Scientist: The target is methylmalonyl-CoA epimerase from Nitrosarchaeum sp.: MMKLHHIGIVVSKISESFPEITKYIKFDETTIPSLITSQKVNVCFLKIGEIKLELIEPIGDDSPVTNFAQKGGGFHHLCFEVPNLRKQLDEFVNNGARVIVEPVKGFEDRLTAFVLFNMVHTKMNLIELAEPRKL

The starting nanobody, numbered sequentially rather than by an antibody scheme, is: EVQLVESGGGTVQPGGSLRLSCEVSGTLFNIHSVGWDRQAPGKQRELVATINKDGIIRYADSVKGRFAISRDKDKNTVYLEMNNLKPEDTAVYYCDVLKVYWDSFEFYISWGQGTQVTVSS

Predicted structure:
């Protein structure tokens, strides 16, 4: 079963954005920033109910989100948790989706990938797929 | 702006083979992947095969093991080798290009005009 895990938001600095958003929204839980090496970003999660916001800060000039952050950042992606990432990717590709980032270790050491849905009348940004954490 | 010109379509008998070509010209920066789509009469366009900038290839389940995508970077040409063709492969085949602009967070897919493939006895 596919489950919405988080909404990704690119910011310039988590240390600056975190107090701004928490001034307005009371979150149930928050995390300290952690590195996602494969994406060259720091992330922190802000949980509200069953959904999380993910604040995404670029690390270095070669992060895929560095230029986006410099231009003000904003909504980056929705992430869905799926039981089997490679099976889900195959299903999406059969429906016309394009894989943007191939399966790689992402947040919380999960297997992750990014896709773009093939939609004419609906504009959605990047979609992340993630497998559950294995403990 | 990218220009896509497909060729190599035609009529073959079941079990036959065809090789499609797509010449890619114009603005070639920010290309993430190239690929092939098809549309049969009365059906929605479907993705057939892609090859990305790192050489990773994906196929639709319906063509795995029968079709092979390849690219000649020197000629800016994309190929689709279609083997063991079946009547259900009858469609207009379109070349596509996906561009990714990370700095503006924009994604664009372009298609060519298409080339007809007909598989009939």
């Amino acid at each position: 079963m596919m489950k919405l895990h988080h909404i990704g938001i690119v910011v310039s600095k988590i240390s600056e954005s975190f107090p701004e958003i928490t001034k307005y929204i009371k979150f149930d839980e928050t995390t300290i920033p952690s590195l996602i090496t494969s994406q060259k970003v720091n992330v922190c999660f802000l949980k509200i109910g069953e959904i999380k916001l993910e604040l995404i800060e670029p690390i270095g000039d070669d992060s895929p989100v560095t230029n986006f952050a410099q231009k003000g950042g904003g909504f980056h992606h929705l992430c869905f948790e799926v039981p089997n990432l490679r099976k889900q990717l195959d299903e999406f590709v059969n429906n016309g989706a394009r894989v943007i980032v191939e399966p790689v270790k992402g947040f919380e050491d999960r297997l992750t990938a990014f896709v773009l849905f093939n939609m004419v009348h609906t504009k959605m940004n990047l979609i992340e797929l993630a497998e559950p954490r294995k403990l | 702006e990218v220009q896509l010109v497909e060729s190599g379509g035609g009529t073959v008998q079941p079990g036959g083979s065809l090789r499609l070509s797509c010449e890619v010209s114009g603005t070639l920066f920010n290309i993430h992947s190239v690929g092939w789509d098809r549309q049969a009469p009365g059906k929605q366009r479907e993705l057939v095969a892609t090859i990305n900038k790192d050489g990773i290839i994906r196929y639709a389940d319906s063509v795995k093991g029968r079709f092979a995508i390849s690219r000649d970077k020197d000629k800016n040409t994309v190929y689709l080798e279609m083997n063991n063709l079946k009547p259900e492969d009858t469609a207009v085949y379109y070349c596509d290009v996906l561009k990714v602009y990370w700095d503006s967070f924009e994604f664009y897919i372009s298609w060519g005009q298409g080339t007809q493939v007909t598989v009939s006895s």

Where does it sit?

Colleague: Across target strands carrying R98, I100 and L116, and beside helices bearing N67, F68, K71 and N94. All three CDR loops and some framework take part. Every structure and outcome here is computed, with no binding measurements behind it.

Scientist: What does the candidate S33N+F105G do?

Colleague: It is predicted to be harmful, and no reliable pose emerges. In CDR1, S33 has no stable contact, but CDR3's F105 lies against target F68, H76, N125 and L126. Glycine may leave that patch uncovered, though the changes can't be separated.

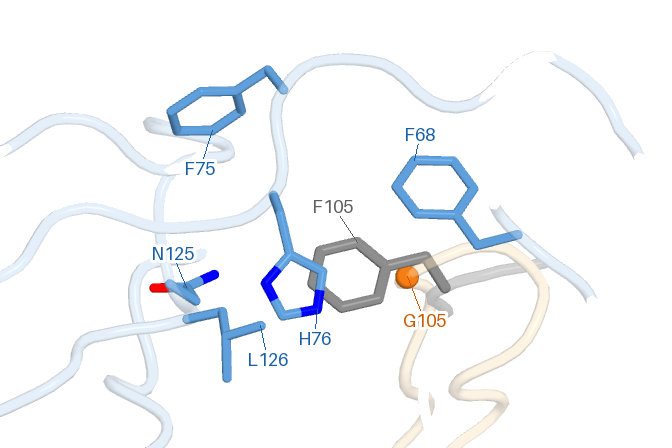
F105G near target F68, H76, N125 and L126, with the old side chain gray, the new orange and the target blue. Throughout, dashed lines are the polar contacts of just the one model drawn; only those that persist from model to model count as bonds in the text.

Scientist: And H32W+Y59F?

Colleague: Predicted binding is essentially unchanged. In CDR1, tryptophan still touches target I100 but loses histidine's hydrogen bonds to the V99 and I100 backbone, suggesting they are dispensable. CDR2 position 59 only grazes target V93 either way. The parent sequence stays.

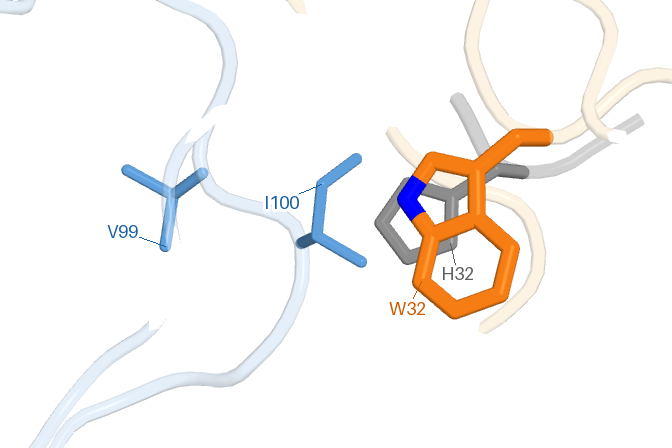
H32W beside target V99 and I100.

Scientist: What about D96A+F107V in CDR3?

Colleague: Computed binding goes down sharply, leaving the pose uncertain. Alanine cannot keep D96's salt bridge to target R98, and valine offers less surface than F107 to target L116 and L126. Either could matter.

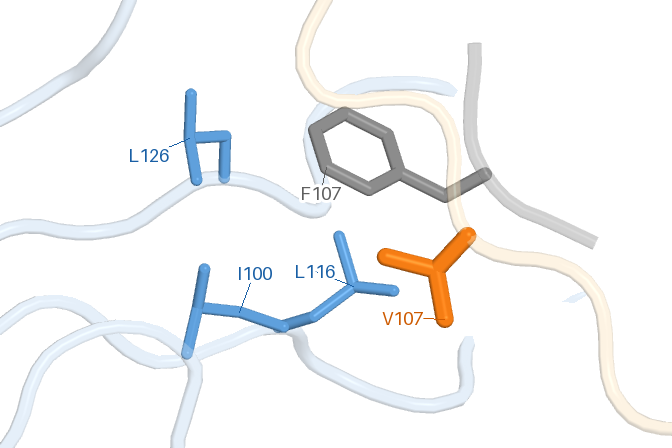
F107V with target I100, L116 and L126.

Scientist: How does H32N+F105L fare?

Colleague: It is superior by the score and becomes the parent sequence. N32 only brushes target I100, while L105 keeps target F68 and H76, so an aromatic ring seems unnecessary there. Binder S33 gains a hydrogen bond to target R98 as framework D37 loses its salt bridge to it. These contacts don't clearly explain the gain.

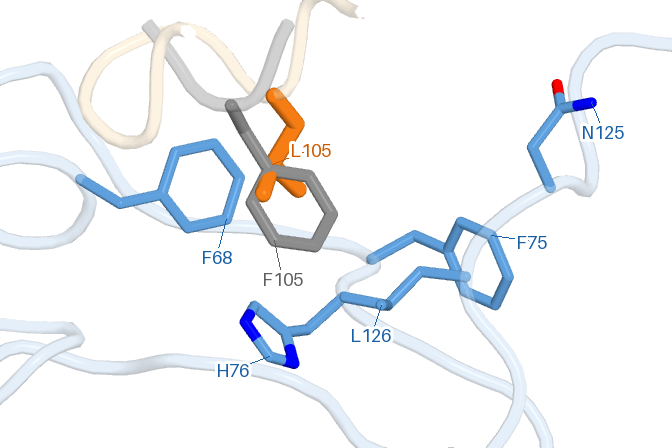
F105L near target F68, H76 and L126.

Scientist: What happens with I56V+D103F?

Colleague: Predicted binding is greatly reduced, with no dependable pose. Valine shortens a CDR2 side chain resting on target E102. In CDR3, D103 touches target N67 and pairs with K71, polar partners that probably suit phenylalanine poorly.

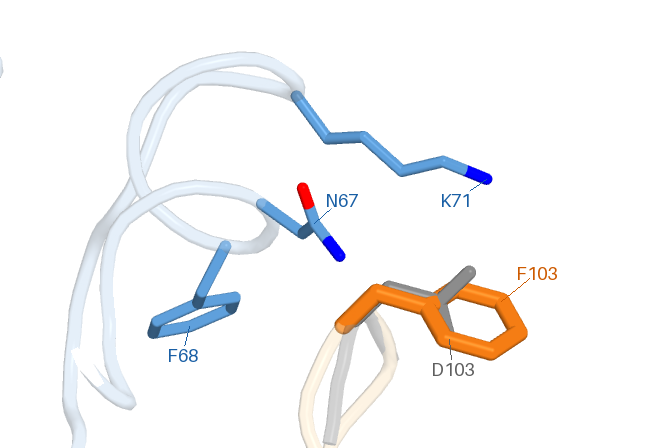
D103F with target N67, F68 and K71.

Scientist: And S33I+I56K?

Colleague: Computed binding goes up, and both changes carry forward. I33 trades serine's hydrogen bond for packing against target R98, whose long side chain offers nonpolar surface. Binder L47 and T50 leave that arginine, and D37 regains its salt bridge. K56 rests on target E102, where its positive charge may help, although no salt bridge appears.

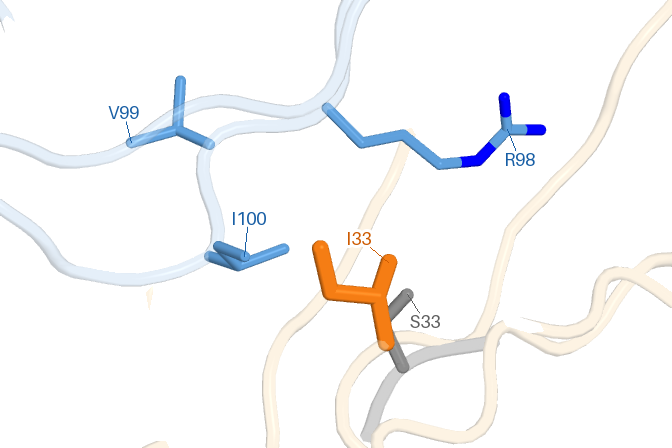
S33I beside target R98, V99 and I100.

Scientist: What comes of N52T+F107L?

Colleague: The pair is predicted to be very harmful, and its placement is unclear. CDR2's N52 hardly reaches target E102, whereas F107 covers target L116, N125 and L126. Leucine is hydrophobic too, but may not replace the ring's broad face.

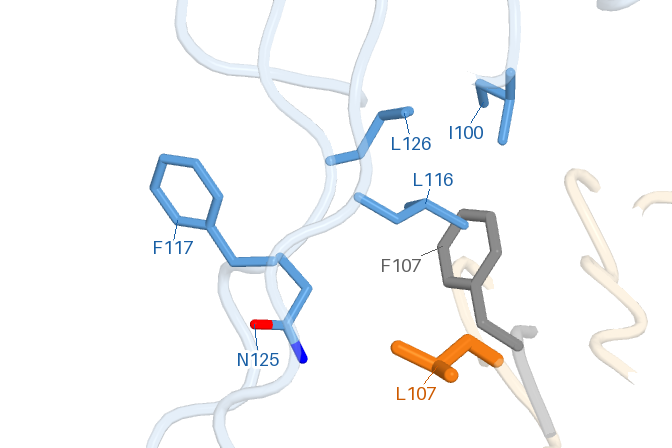
F107L with target L116, N125 and L126.

Scientist: How about I33K+W102T?

Colleague: This candidate is far inferior by the score and lacks a trustworthy pose. Lysine puts positive charge where I33 meets target R98. Threonine removes CDR3's large ring from target I100, V101 and L126. Repulsion and lost packing are both plausible causes.

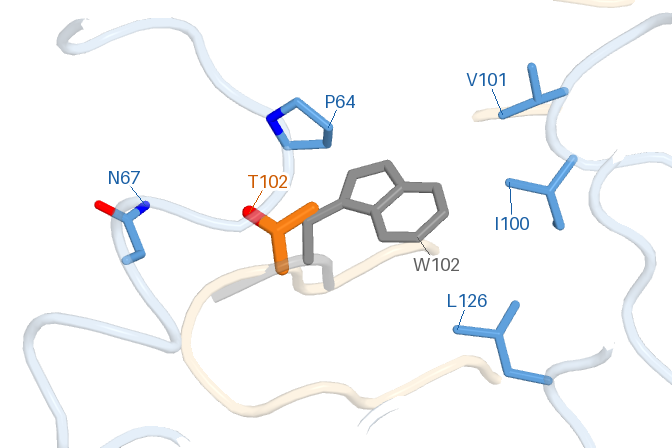
W102T near target I100, V101 and L126.

Scientist: And D96K+D103F?

Colleague: Predicted binding is heavily reduced, and the pose is unresolved. The parent's aspartates pair with target R98 and K71, respectively. Neither replacement can do that, and K96 might repel the arginine.

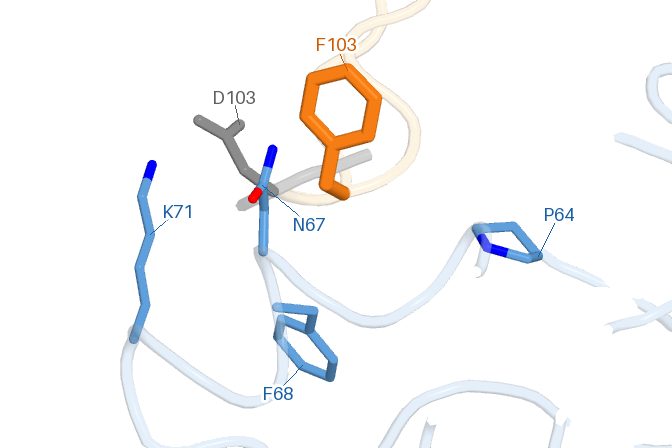
D103F beside target N67, F68 and K71.

Scientist: What does S104E+I109L do in CDR3?

Colleague: It is predicted to be helpful, making it the new parent sequence. S104 only skims target F68, but the longer, acidic E104 reaches target K71. Binder D103 gives up that salt bridge and hydrogen-bonds to target N67, while L109 lies against target R98 as isoleucine does. The new division of polar partners may explain the gain.

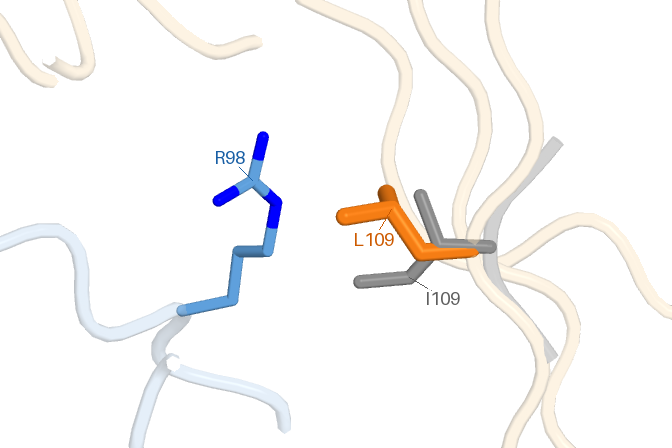
I109L beside target R98.

Scientist: What about L105E+E106L?

Colleague: Computed binding drops steeply. Unlike leucine, E105 makes no lasting contact with target F68 or H76. Position 106, previously without a stable partner, now meets target L116 and L126, but binder D103 loses target N67 and I33 loses target R98. The loop apparently rearranges, with charge poorly suited to the aromatic patch.

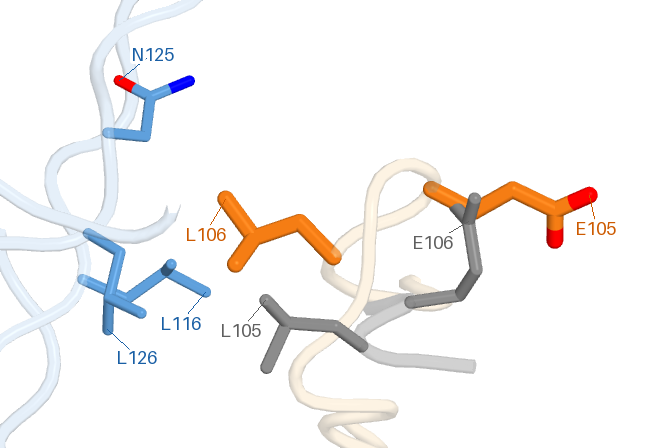
L105E and E106L near target L116, N125 and L126, with the old binder laid onto the new pose.

Scientist: And L105R+F107Y?

Colleague: By the score, it is much inferior. R105 keeps target F68 and H76 and adds F75. Y107 keeps target L116 and hydrogen-bonds to N125, but loses L126. Added contacts may not repay the cost of burying polar groups.

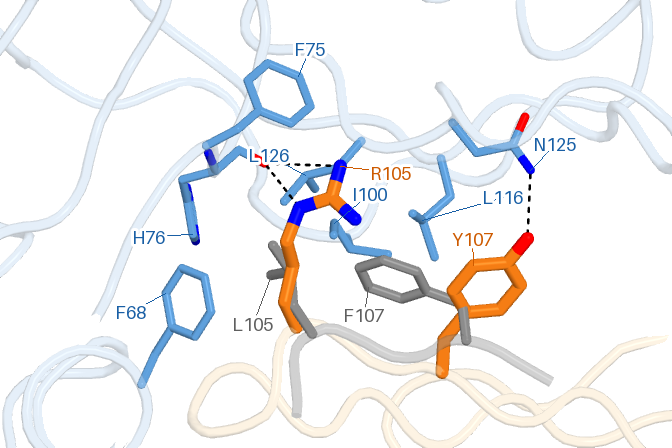
L105R and F107Y among target F68, F75, H76, L116, N125 and L126.

Scientist: How does D103F+F107V turn out?

Colleague: It is predicted to be strongly harmful, with no convincing pose. Phenylalanine cannot make D103's hydrogen bond to target N67, and valine shrinks the cover over target L116 and L126. Their separate costs are unknown.

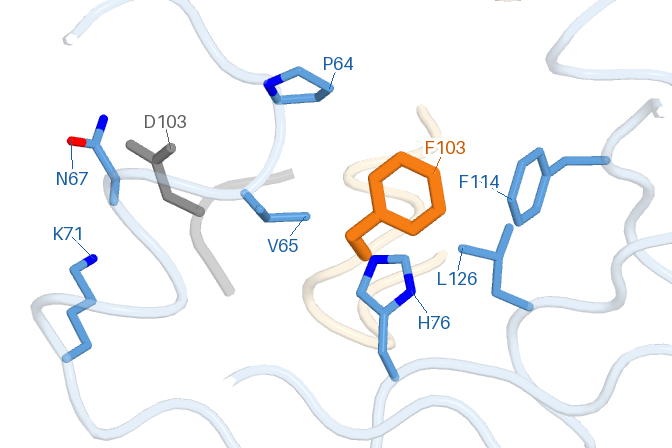
D103F near target P64, N67 and K71, with the variant laid onto the earlier design's pose.

Scientist: What about L98I+E104K?

Colleague: Predicted binding is reduced by a wide margin, and the pose is doubtful. CDR3's L98 touches target R98 and L116, a fit that isoleucine's different branching could disturb. Lysine replaces E104's attraction to target K71 with likely repulsion.

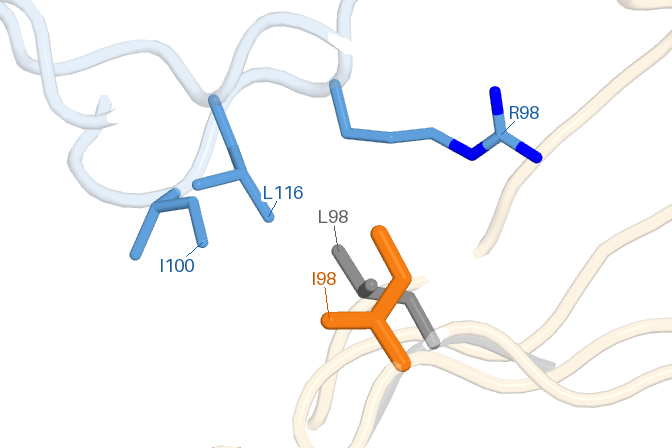
L98I with target R98, I100 and L116.

Scientist: And L98V+F107V?

Colleague: Computed binding goes far down. V98 retains target R98 but no longer reaches L116. V107 still touches target L116 and L126, so merely touching may be insufficient: the smaller side chains probably fill the space less well.

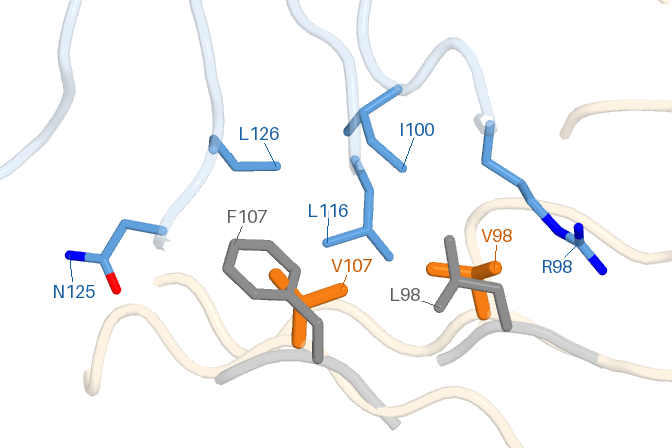
L98V and F107V near target R98, L116 and L126.

Scientist: What does L98F+D103N do?

Colleague: It is greatly inferior by the score, without a credible pose. Phenylalanine may crowd leucine's space by target R98 and L116. Asparagine could still hydrogen-bond to target N67, but lacks aspartate's charge near target K71.

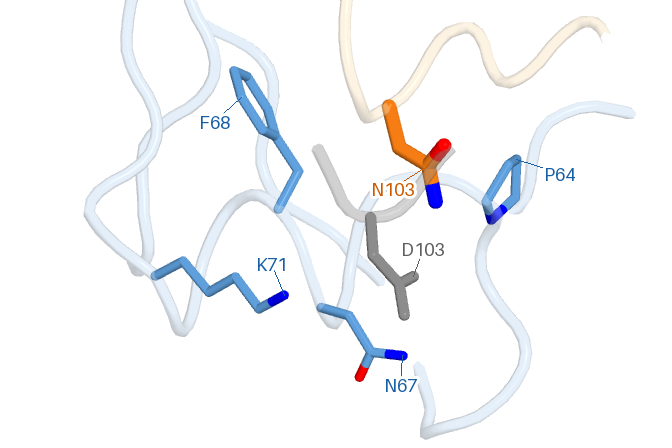
D103N near target N67, F68 and K71, with the variant laid onto the earlier design's pose.

Scientist: How about L98N+D103T?

Colleague: The predicted harm is large, and the pose is undetermined. Asparagine brings a polar group to leucine's contact with target L116, while neutral, branched threonine may not reproduce D103's hydrogen bond to target N67.

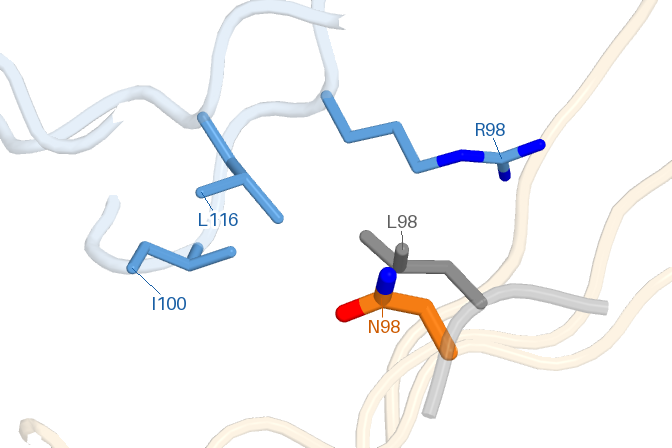
L98N beside target R98, I100 and L116.

Scientist: And E106R+F107Q?

Colleague: Predicted binding is severely reduced, with no reliable placement. E106 has no persistent partner, so contacts say little about reversing its charge. Glutamine replaces F107's ring with a polar group, probably a poor match for target L116 and L126.

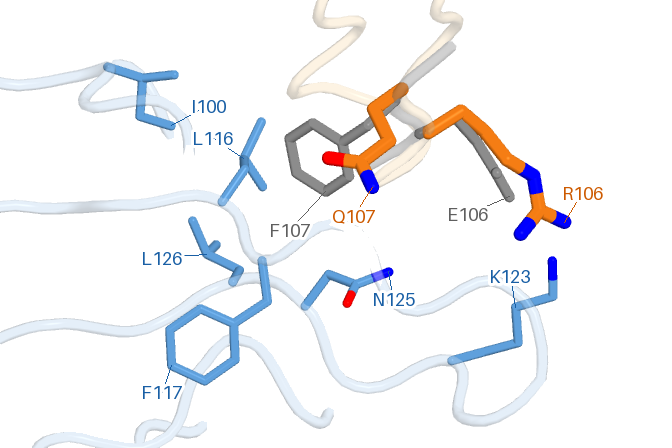
E106R and F107Q near target L116, K123, N125 and L126.

Scientist: Which design comes out best?

Colleague: The one carrying H32N+S33I+I56K+S104E+F105L+I109L. It is far superior to the start by the score, with a moderately confident predicted interface.

Its sequence is: EVQLVESGGGTVQPGGSLRLSCEVSGTLFNINIVGWDRQAPGKQRELVATINKDGKIRYADSVKGRFAISRDKDKNTVYLEMNNLKPEDTAVYYCDVLKVYWDELEFYLSWGQGTQVTVSS

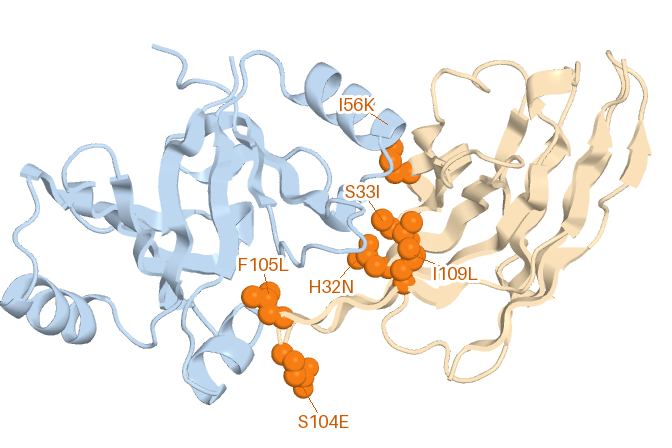
The final complex, with the target pale blue, the binder pale orange and side chains differing from the start as orange spheres.

Scientist: So what does this target want from a binder?

Colleague: The predictions favor hydrophobic CDR3 packing bordered by complementary charges. Binder W102 and F107 lay large rings over target I100, L116 and L126, L98 fits between target R98 and L116, and L105 covers target F68 and H76. Target R98 takes salt bridges from binder D37 and D96, plus packing from I33 and L109. Binder D103 hydrogen-bonds to target N67, and E104 pairs with target K71. Binder R58, bridging to target D90 and E102, and D61, hydrogen-bonding to target N94, also contribute contacts but are never varied.

The predictions disfavor shrinking the rings at binder 102 and 107, adding polarity at 107, putting charge or glycine at 105, replacing L98, and removing or reversing the acids at 96, 103 and 104. Since every change comes paired with another, each of these preferences is an inference.